# Refining a nanobody against endoribonuclease YbeY

The target is endoribonuclease YbeY from Candidatus Uhrbacteria, possibly a single domain of it: MIVFEVNFGTLKGGQRVPRRRIAAVFGATSRILKLSGRRSVSVAFVNTPAMRQLNEAYHGERGVTDVLAFPSDALSGRDGYLGEIVLHYSRAKQQAQARGVSVRRELDLLLVHGLLHLLGYDHDTDTKRARMFRLQDRILNL

The starting binder is a nanobody (VHH): DVQLQESGGGLVQAGGSLRLSCAASGSGPNIAYTGWWRQAPGKEREFVARIIVDDVTRLADSVKGRFTISIDSAENTLALQMNRLKPEDTAVYYCFAFVLRQYWGQGTQVTVSS

Folding the sequences together gives this model.
């Protein structure tokens, strides 16, 4: 079971993903991966200046990105805390428009993507990327 | 390289308060993802609190309502305000920051007497 806290920052009404939707996406991930025990995640939406600063500090890259995942270190993982998923709403909206999907569908994808990173999946090779994308497709199509 | 320097630890009576500080220095971007961990004698290091630059905070359940975490961006420092301290809060407190990779401070001792 994956429990979570969400901080929407300065997002308003319709920009906010319903909490039950986040719960559904994380629940599907837990079921498909057959995770045991209680896990917890922090979800946060940040503004453009904050995402730019975080992206530089975490990746050494200028500009904004759509999502960052900050895994808890090995010691904190013992309490079931996985870490943080940090999203940038405006970037997600741009990507949704480019893909021809709703912002809500794009945010679902980014939530799953961030969660898989916190669970130890990565995409630094073509093989690992393909595996991660197949998991994302299974989770979101169920 | 980034260097982290903790200060503000010490001995305090139960129910008292302390304020820890962590100053970040060296080359690189300012701290944006940073926090505090603690280690009591004979125990594993445990999470205390973390802050992301946009005032997105997380505190361990054992310290919620008693501890407050903040960043002073002008001074590039992290602070942990600890109120209503209990003997079980006795530990070495470590500052943590992620700037391209993980950095840790040397730790500061907090001792809470009965």
């Amino acid at each position: 079971m994956i429990v979570f806290e969400v901080n929407f920052g300065t997002l308003k009404g319709g920009q906010r993903v319903p909490r039950r939707r986040i719960a559904a996406v994380f629940g599907a991930t837990s079921r498909i991966l057959k995770l045991s025990g209680r896990r917890s995640v922090s979800v946060a939406f940040v503004n453009t200046p904050a995402m730019r600063q975080l992206n530089e500090a975490y990746h050494g890259e200028r500009g904004v990105t759509d999502v960052l995942a900050f895994p808890s270190d090995a010691l904190s993982g013992r309490d079931g805390y996985l870490g943080e998923i940090v999203l940038h709403y405006s970037r997600a909206k741009q990507q949704a428009q480019a893909r021809g999907v709703s912002v809500r569908r794009e945010l679902d994808l980014l939530l799953v993507h961030g969660l898989l990173h916190l669970l130890g999946y990565d995409h630094d090779t073509d093989t690992k990327r393909a595996r991660m994308f197949r998991l994302q497709d299974r989770i979101l199509n169920l | 390289d980034v260097q982290l320097q903790e200060s503000g630890g010490g001995l305090v009576q139960a129910g008292g308060s302390l304020r820890l500080s962590c100053a970040a220095s060296g080359s690189g971007p300012n701290i944006a993802y940073t926090g505090w961990w603690r280690q009591a004698p004979g125990k594993e290091r445990e999470f205390v609190a973390r802050i992301i630059v946009d005032d997105v905070t997380r505190l361990a359940d054992s310290v919620k309502g008693r501890f407050t975490i903040s960043i002073d961006s002008a001074e590039n420092t992290l602070a942990l305000q600890m109120n209503r301290l209990k003997p079980e809060d006795t530990a070495v407190y470590y500052c943590f920051a992620f700037v391209l990779r993980q950095y840790w401070g040397q730790g500061t001792q907090v001792t809470v007497s009965s």

The site combines target strands (including N7, S42 to V46, F70 to D73 and E84) with a helical stretch from A50 to H59. Residues are numbered sequentially along each chain, not by an antibody scheme. All structures and binding effects here are computational predictions that only experiments could confirm.

Each mutant is built on the best design so far, the baseline, and compared with it. The starting nanobody has no reliably predicted binding position.

## 1. Y33F

Y33F ranks worse. This replacement removes a hydroxyl from CDR1, but neither version docks convincingly, so contacts cannot explain the difference.

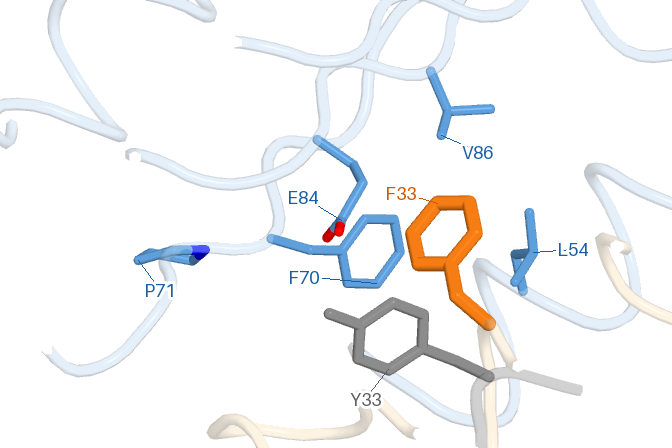
Y33F with target F70, P71 and E84, showing the old side chain in gray, the new in orange and target residues in blue. Each close-up shows one of several predicted models, with close polar atoms joined by dashes; the text counts only contacts that most of the models share.

## 2. Y33D, D54N, R58D

Together, Y33D, D54N and R58D are predicted to be harmful. They make CDR1 and CDR2 more negative overall, and the binder's placement stays uncertain.

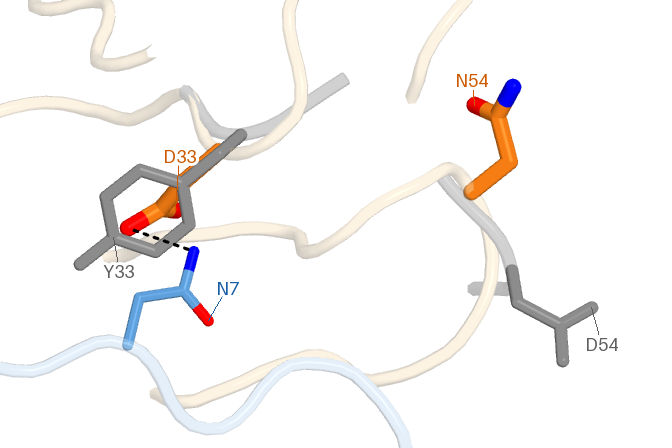
Y33D and D54N with target N7, the old binder superimposed on the new pose.

## 3. A32V, R50G, V56R

The mutant with A32V, R50G and V56R is a poorer predicted binder. It enlarges a CDR1 side chain and relocates a positive charge within CDR2, without yielding a dependable interface to interpret.

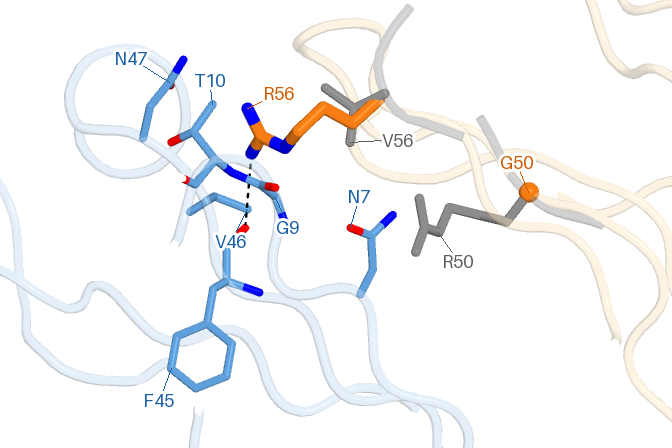
V56R and R50G with target N7, F45 and V46, the old binder superimposed on the new pose.

## 4. N30D, I52P, D54R

N30D, I52P and D54R bring a predicted loss. CDR1 gains an acid, while CDR2 takes a rigid proline and a charge reversal. Docking remains too uncertain to suggest a cause.

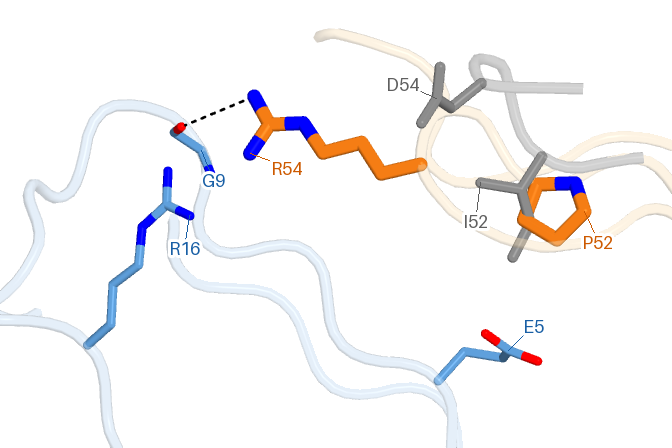
D54R and I52P with target E5, G9 and R16, the old binder superimposed on the new pose.

## 5. A32S, Y33I, R50N

The combination of A32S, Y33I and R50N ranks worse. It gives up a CDR1 ring and a CDR2 charge, again without a trustworthy pose. The starting sequence remains the baseline.

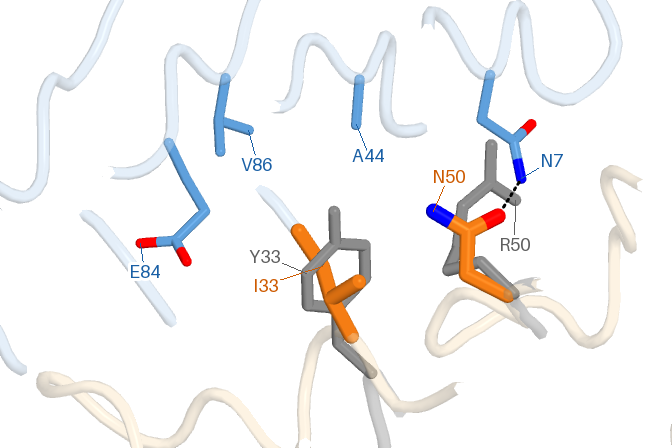
Y33I and R50N with target A44, E84 and V86, the old binder superimposed on the new pose.

## 6. F98W

F98W is predicted to be helpful and becomes the baseline. The binder now settles into a credible pose, with this CDR3 tryptophan against target Y58, F70 and P71. Its larger ring system plausibly covers that aromatic and proline surface better than phenylalanine can.

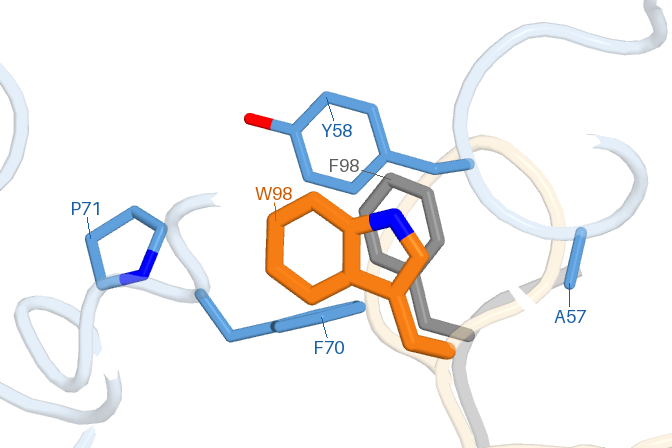
F98W with target A57, Y58, F70 and P71.

## 7. D55I

D55I is predicted to stabilize the complex and is kept. The CDR2 aspartate had no consistent partner, whereas isoleucine rests against target N7. An uncharged side chain is probably easier to bury there.

The pose also shifts. Binder I52 now packs against target F70 and E84, and the backbone of binder I31 hydrogen-bonds to target Q53. Binder Y33 leaves target E84, binder V53 leaves target Q53, and binder R58 loses its salt bridge to target E5. The benefit may therefore come from the whole rearrangement.

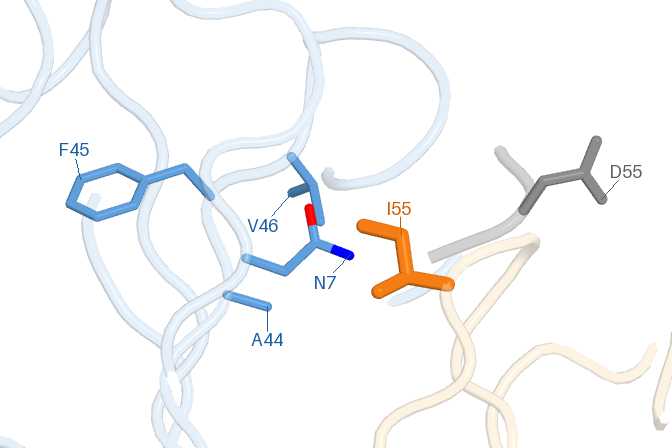
D55I with target N7, A44, F45 and V46.

## 8. N30R, Y33F, R58H

N30R, Y33F and R58H give a predicted gain, and all three carry forward. In CDR1, position 30 still only grazes target Q53 and A57, while F33 adds target Y58 to the existing contact with F70. In CDR2, histidine lies against target Y81 as arginine did.

Binder R50 gains hydrogen bonds to the backbone of target F70 and P71. Binder V56 meets target E84, while binder T57 loses its contacts with target S42 and E84. Y33F alone ranked worse before a pose was established, so its effect may depend on context, or its companions may supply the gain.

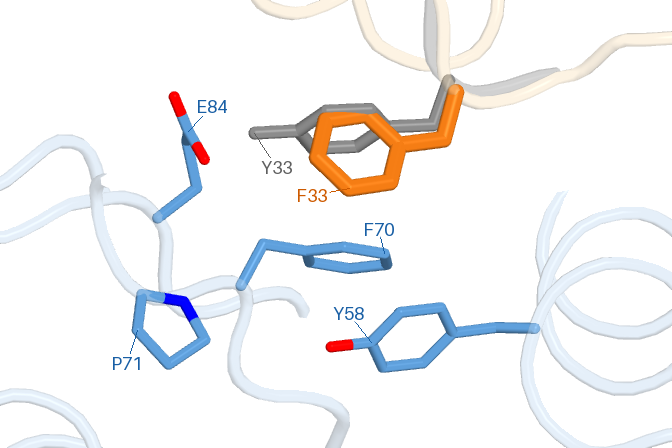
Y33F with target Y58, F70, P71 and E84.

## 9. R50Y, I55L

With R50Y and I55L in CDR2, the mutant ranks far worse and no longer docks reliably. Binder R50 had bonded to the backbone of target F70 and P71 and formed a salt bridge with E84, a network tyrosine cannot reproduce. That is a likely cause, although leucine may also disturb the fit that I55 had against target N7 and V46.

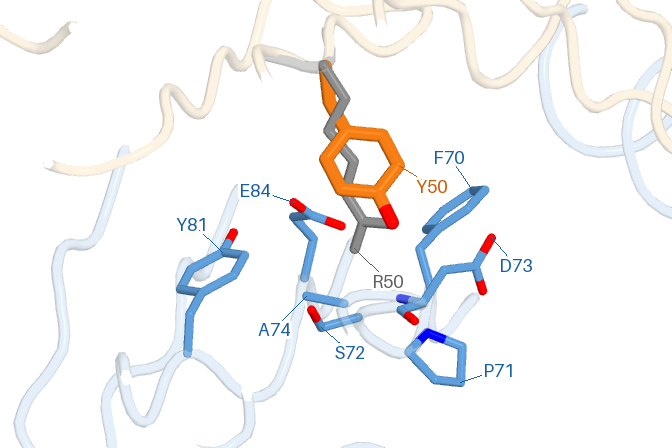
R50Y with target F70, P71 and E84, the mutant superimposed on the earlier pose.

## 10. I52L, V56T, L100Y

I52L, V56T and L100Y produce a large predicted loss. In CDR2, L52 keeps isoleucine's partners, target L54, F70 and E84, while T56 only brushes target S42 and E84 where valine packed against E84. In CDR3, Y100 retains the backbone hydrogen bond to target A57 and adds packing against H59 and G60.

Other contacts reshuffle, with binder P29 leaving target E56 and A57 and binder A32 moving from target Q53 to A57. None of this clearly explains so large a drop.

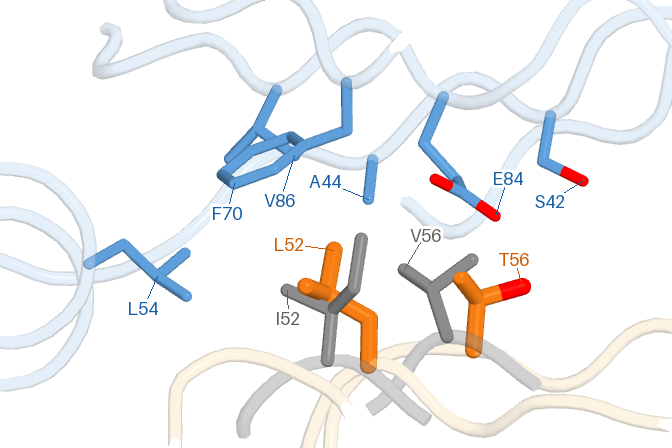
I52L and V56T with target S42, L54, F70 and E84.

## 11. V56L

V56L is predicted to be harmless but no improvement, so the baseline stands. The longer CDR2 side chain reaches target S42 and A44 as well as E84, showing that wider contact need not improve the ranking.

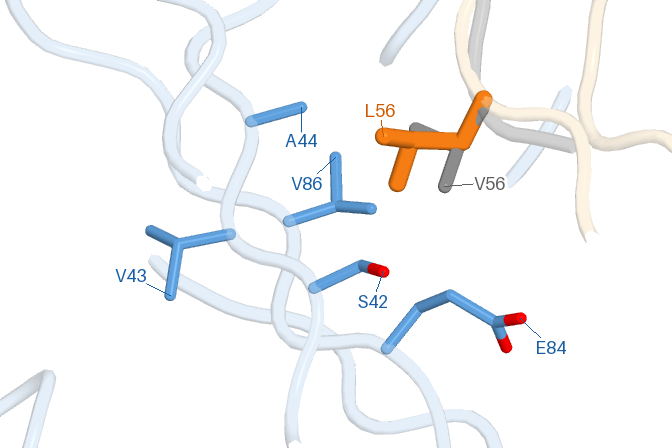
V56L with target S42, A44 and E84.

## 12. V53L, L100G

The mutant with V53L and L100G is a better predicted binder and is adopted. In CDR2, valine touched only target L54, whereas leucine extends along the helix to A50 and Q53. In CDR3, glycine preserves the hydrogen bond to target A57, which requires only backbone atoms.

Binder P29 loses contact with target A57, and binder I31 loses its bond to target Q53. Fuller helix packing could outweigh these losses, but neither replacement is tested alone.

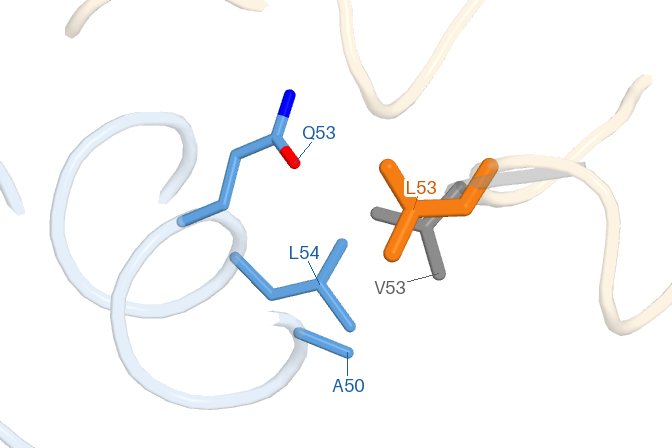
V53L with target A50, Q53 and L54.

## 13. I31V, H58R, W98L

I31V, H58R and W98L are predicted to destabilize the complex severely. CDR1 position 31 stays marginal beside target Q53. Binder R58 keeps the contact with target Y81 and turns histidine's hydrogen bond to D79 into a salt bridge. Binder L98 still touches target Y58, but lacks tryptophan's broad, flat face. Given the earlier gain from F98W, losing that ring is the leading suspect, though it is not isolated here.

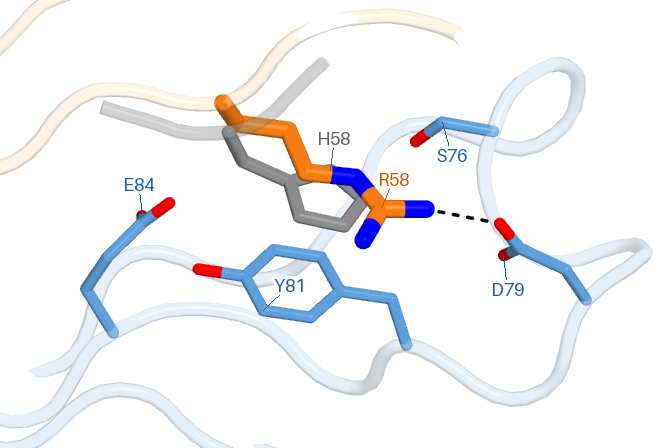
H58R with target D79, Y81 and E84.

## 14. T34G, V56L, V99F

Combining T34G, V56L and V99F ranks better and sets a new baseline. In CDR2, leucine packs against target S42, A44 and E84, which valine only skimmed. CDR1 position 34 has no regular target partner before or after, and CDR3 position 99 remains at the fringe of target A57. Since V56L alone was neutral on an earlier baseline, the other replacements may help indirectly, perhaps through loop shape.

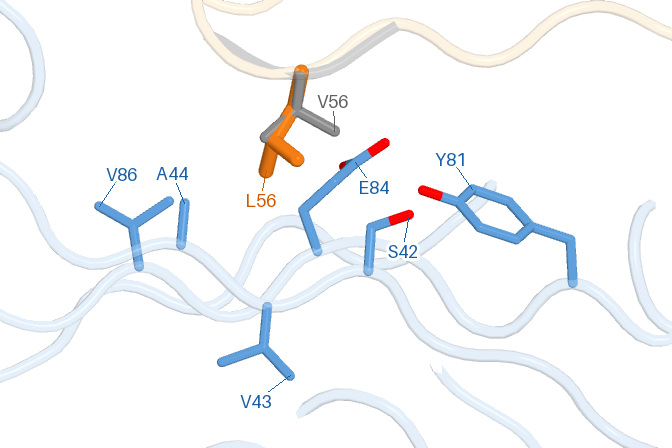
V56L with target S42, A44, Y81 and E84.

## 15. L56T

L56T is predicted to be neutral, and leucine stays. Threonine makes only glancing contact with target S42, A44 and E84, so tight packing here appears dispensable. This suggests that the loss in mutant 10 owed more to I52L or L100Y, although the baseline differs.

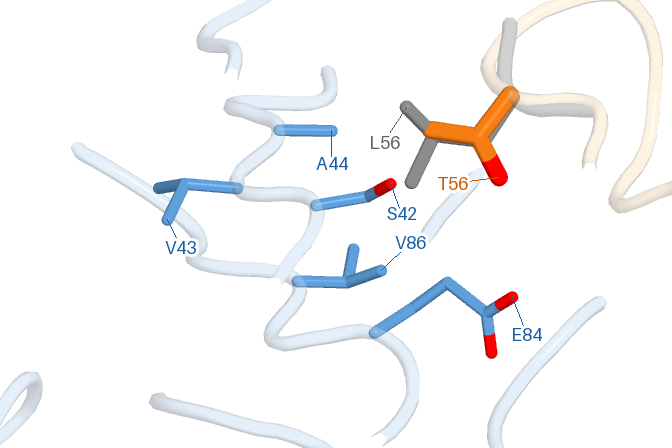
L56T with target S42, A44 and E84.

## 16. R30H

R30H ranks about the same and is not kept. Both CDR1 side chains scarcely reach target Q53, so arginine's charge probably contributes little.

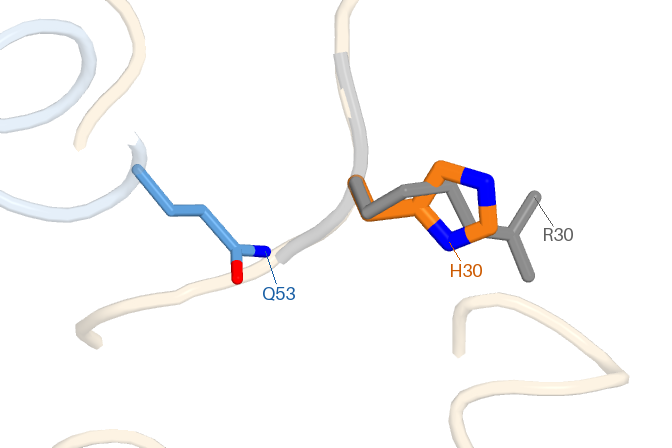
R30H with target Q53.

## What the predictions favor against YbeY

The best design is mutant 14, which ranks far better than the start and has a confidently predicted interface: DVQLQESGGGLVQAGGSLRLSCAASGSGPRIAFGGWWRQAPGKEREFVARIILDILTHLADSVKGRFTISIDSAENTLALQMNRLKPEDTAVYYCFAWFGRQYWGQGTQVTVSS

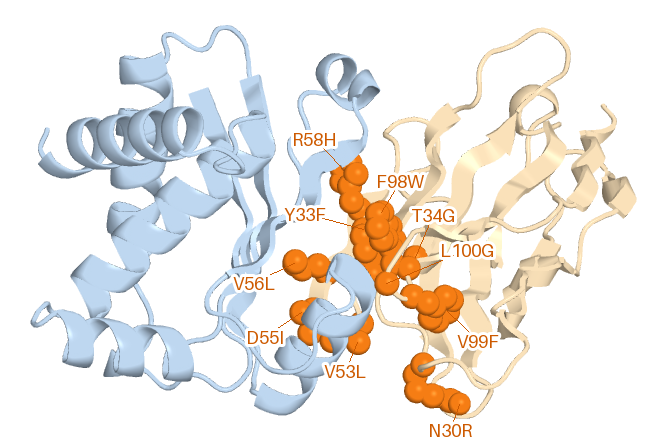
The final complex, with the target in pale blue, the binder in pale orange and side chains that differ from the start as orange spheres.

The predictions favor aromatic side chains against target Y58 and F70: binder W98 meets the former and F33 meets both. Beside them, binder R50 supplies a positive charge for target E84 and hydrogen-bond donors for the backbone of F70 and P71.

Aliphatic CDR2 residues cover the neighboring surface. Binder I52 meets target L54, F70 and E84, and binder L53 meets target A50 and L54. Binder I55, favored over aspartate, packs against target V46 while its backbone bonds to N7. Around the edges, binder A32, framework W37 and H58 lie against target Q53, D73 and Y81 respectively, and glycine at binder position 100 suffices for the backbone bond to target A57.

Binder positions 30 and 56 tolerate the alternatives tested singly. The replacements to avoid are those that remove R50 or shrink W98, with caution also over I52L and a bulky ring at position 100, though each of these warnings rests on mutants with several changes.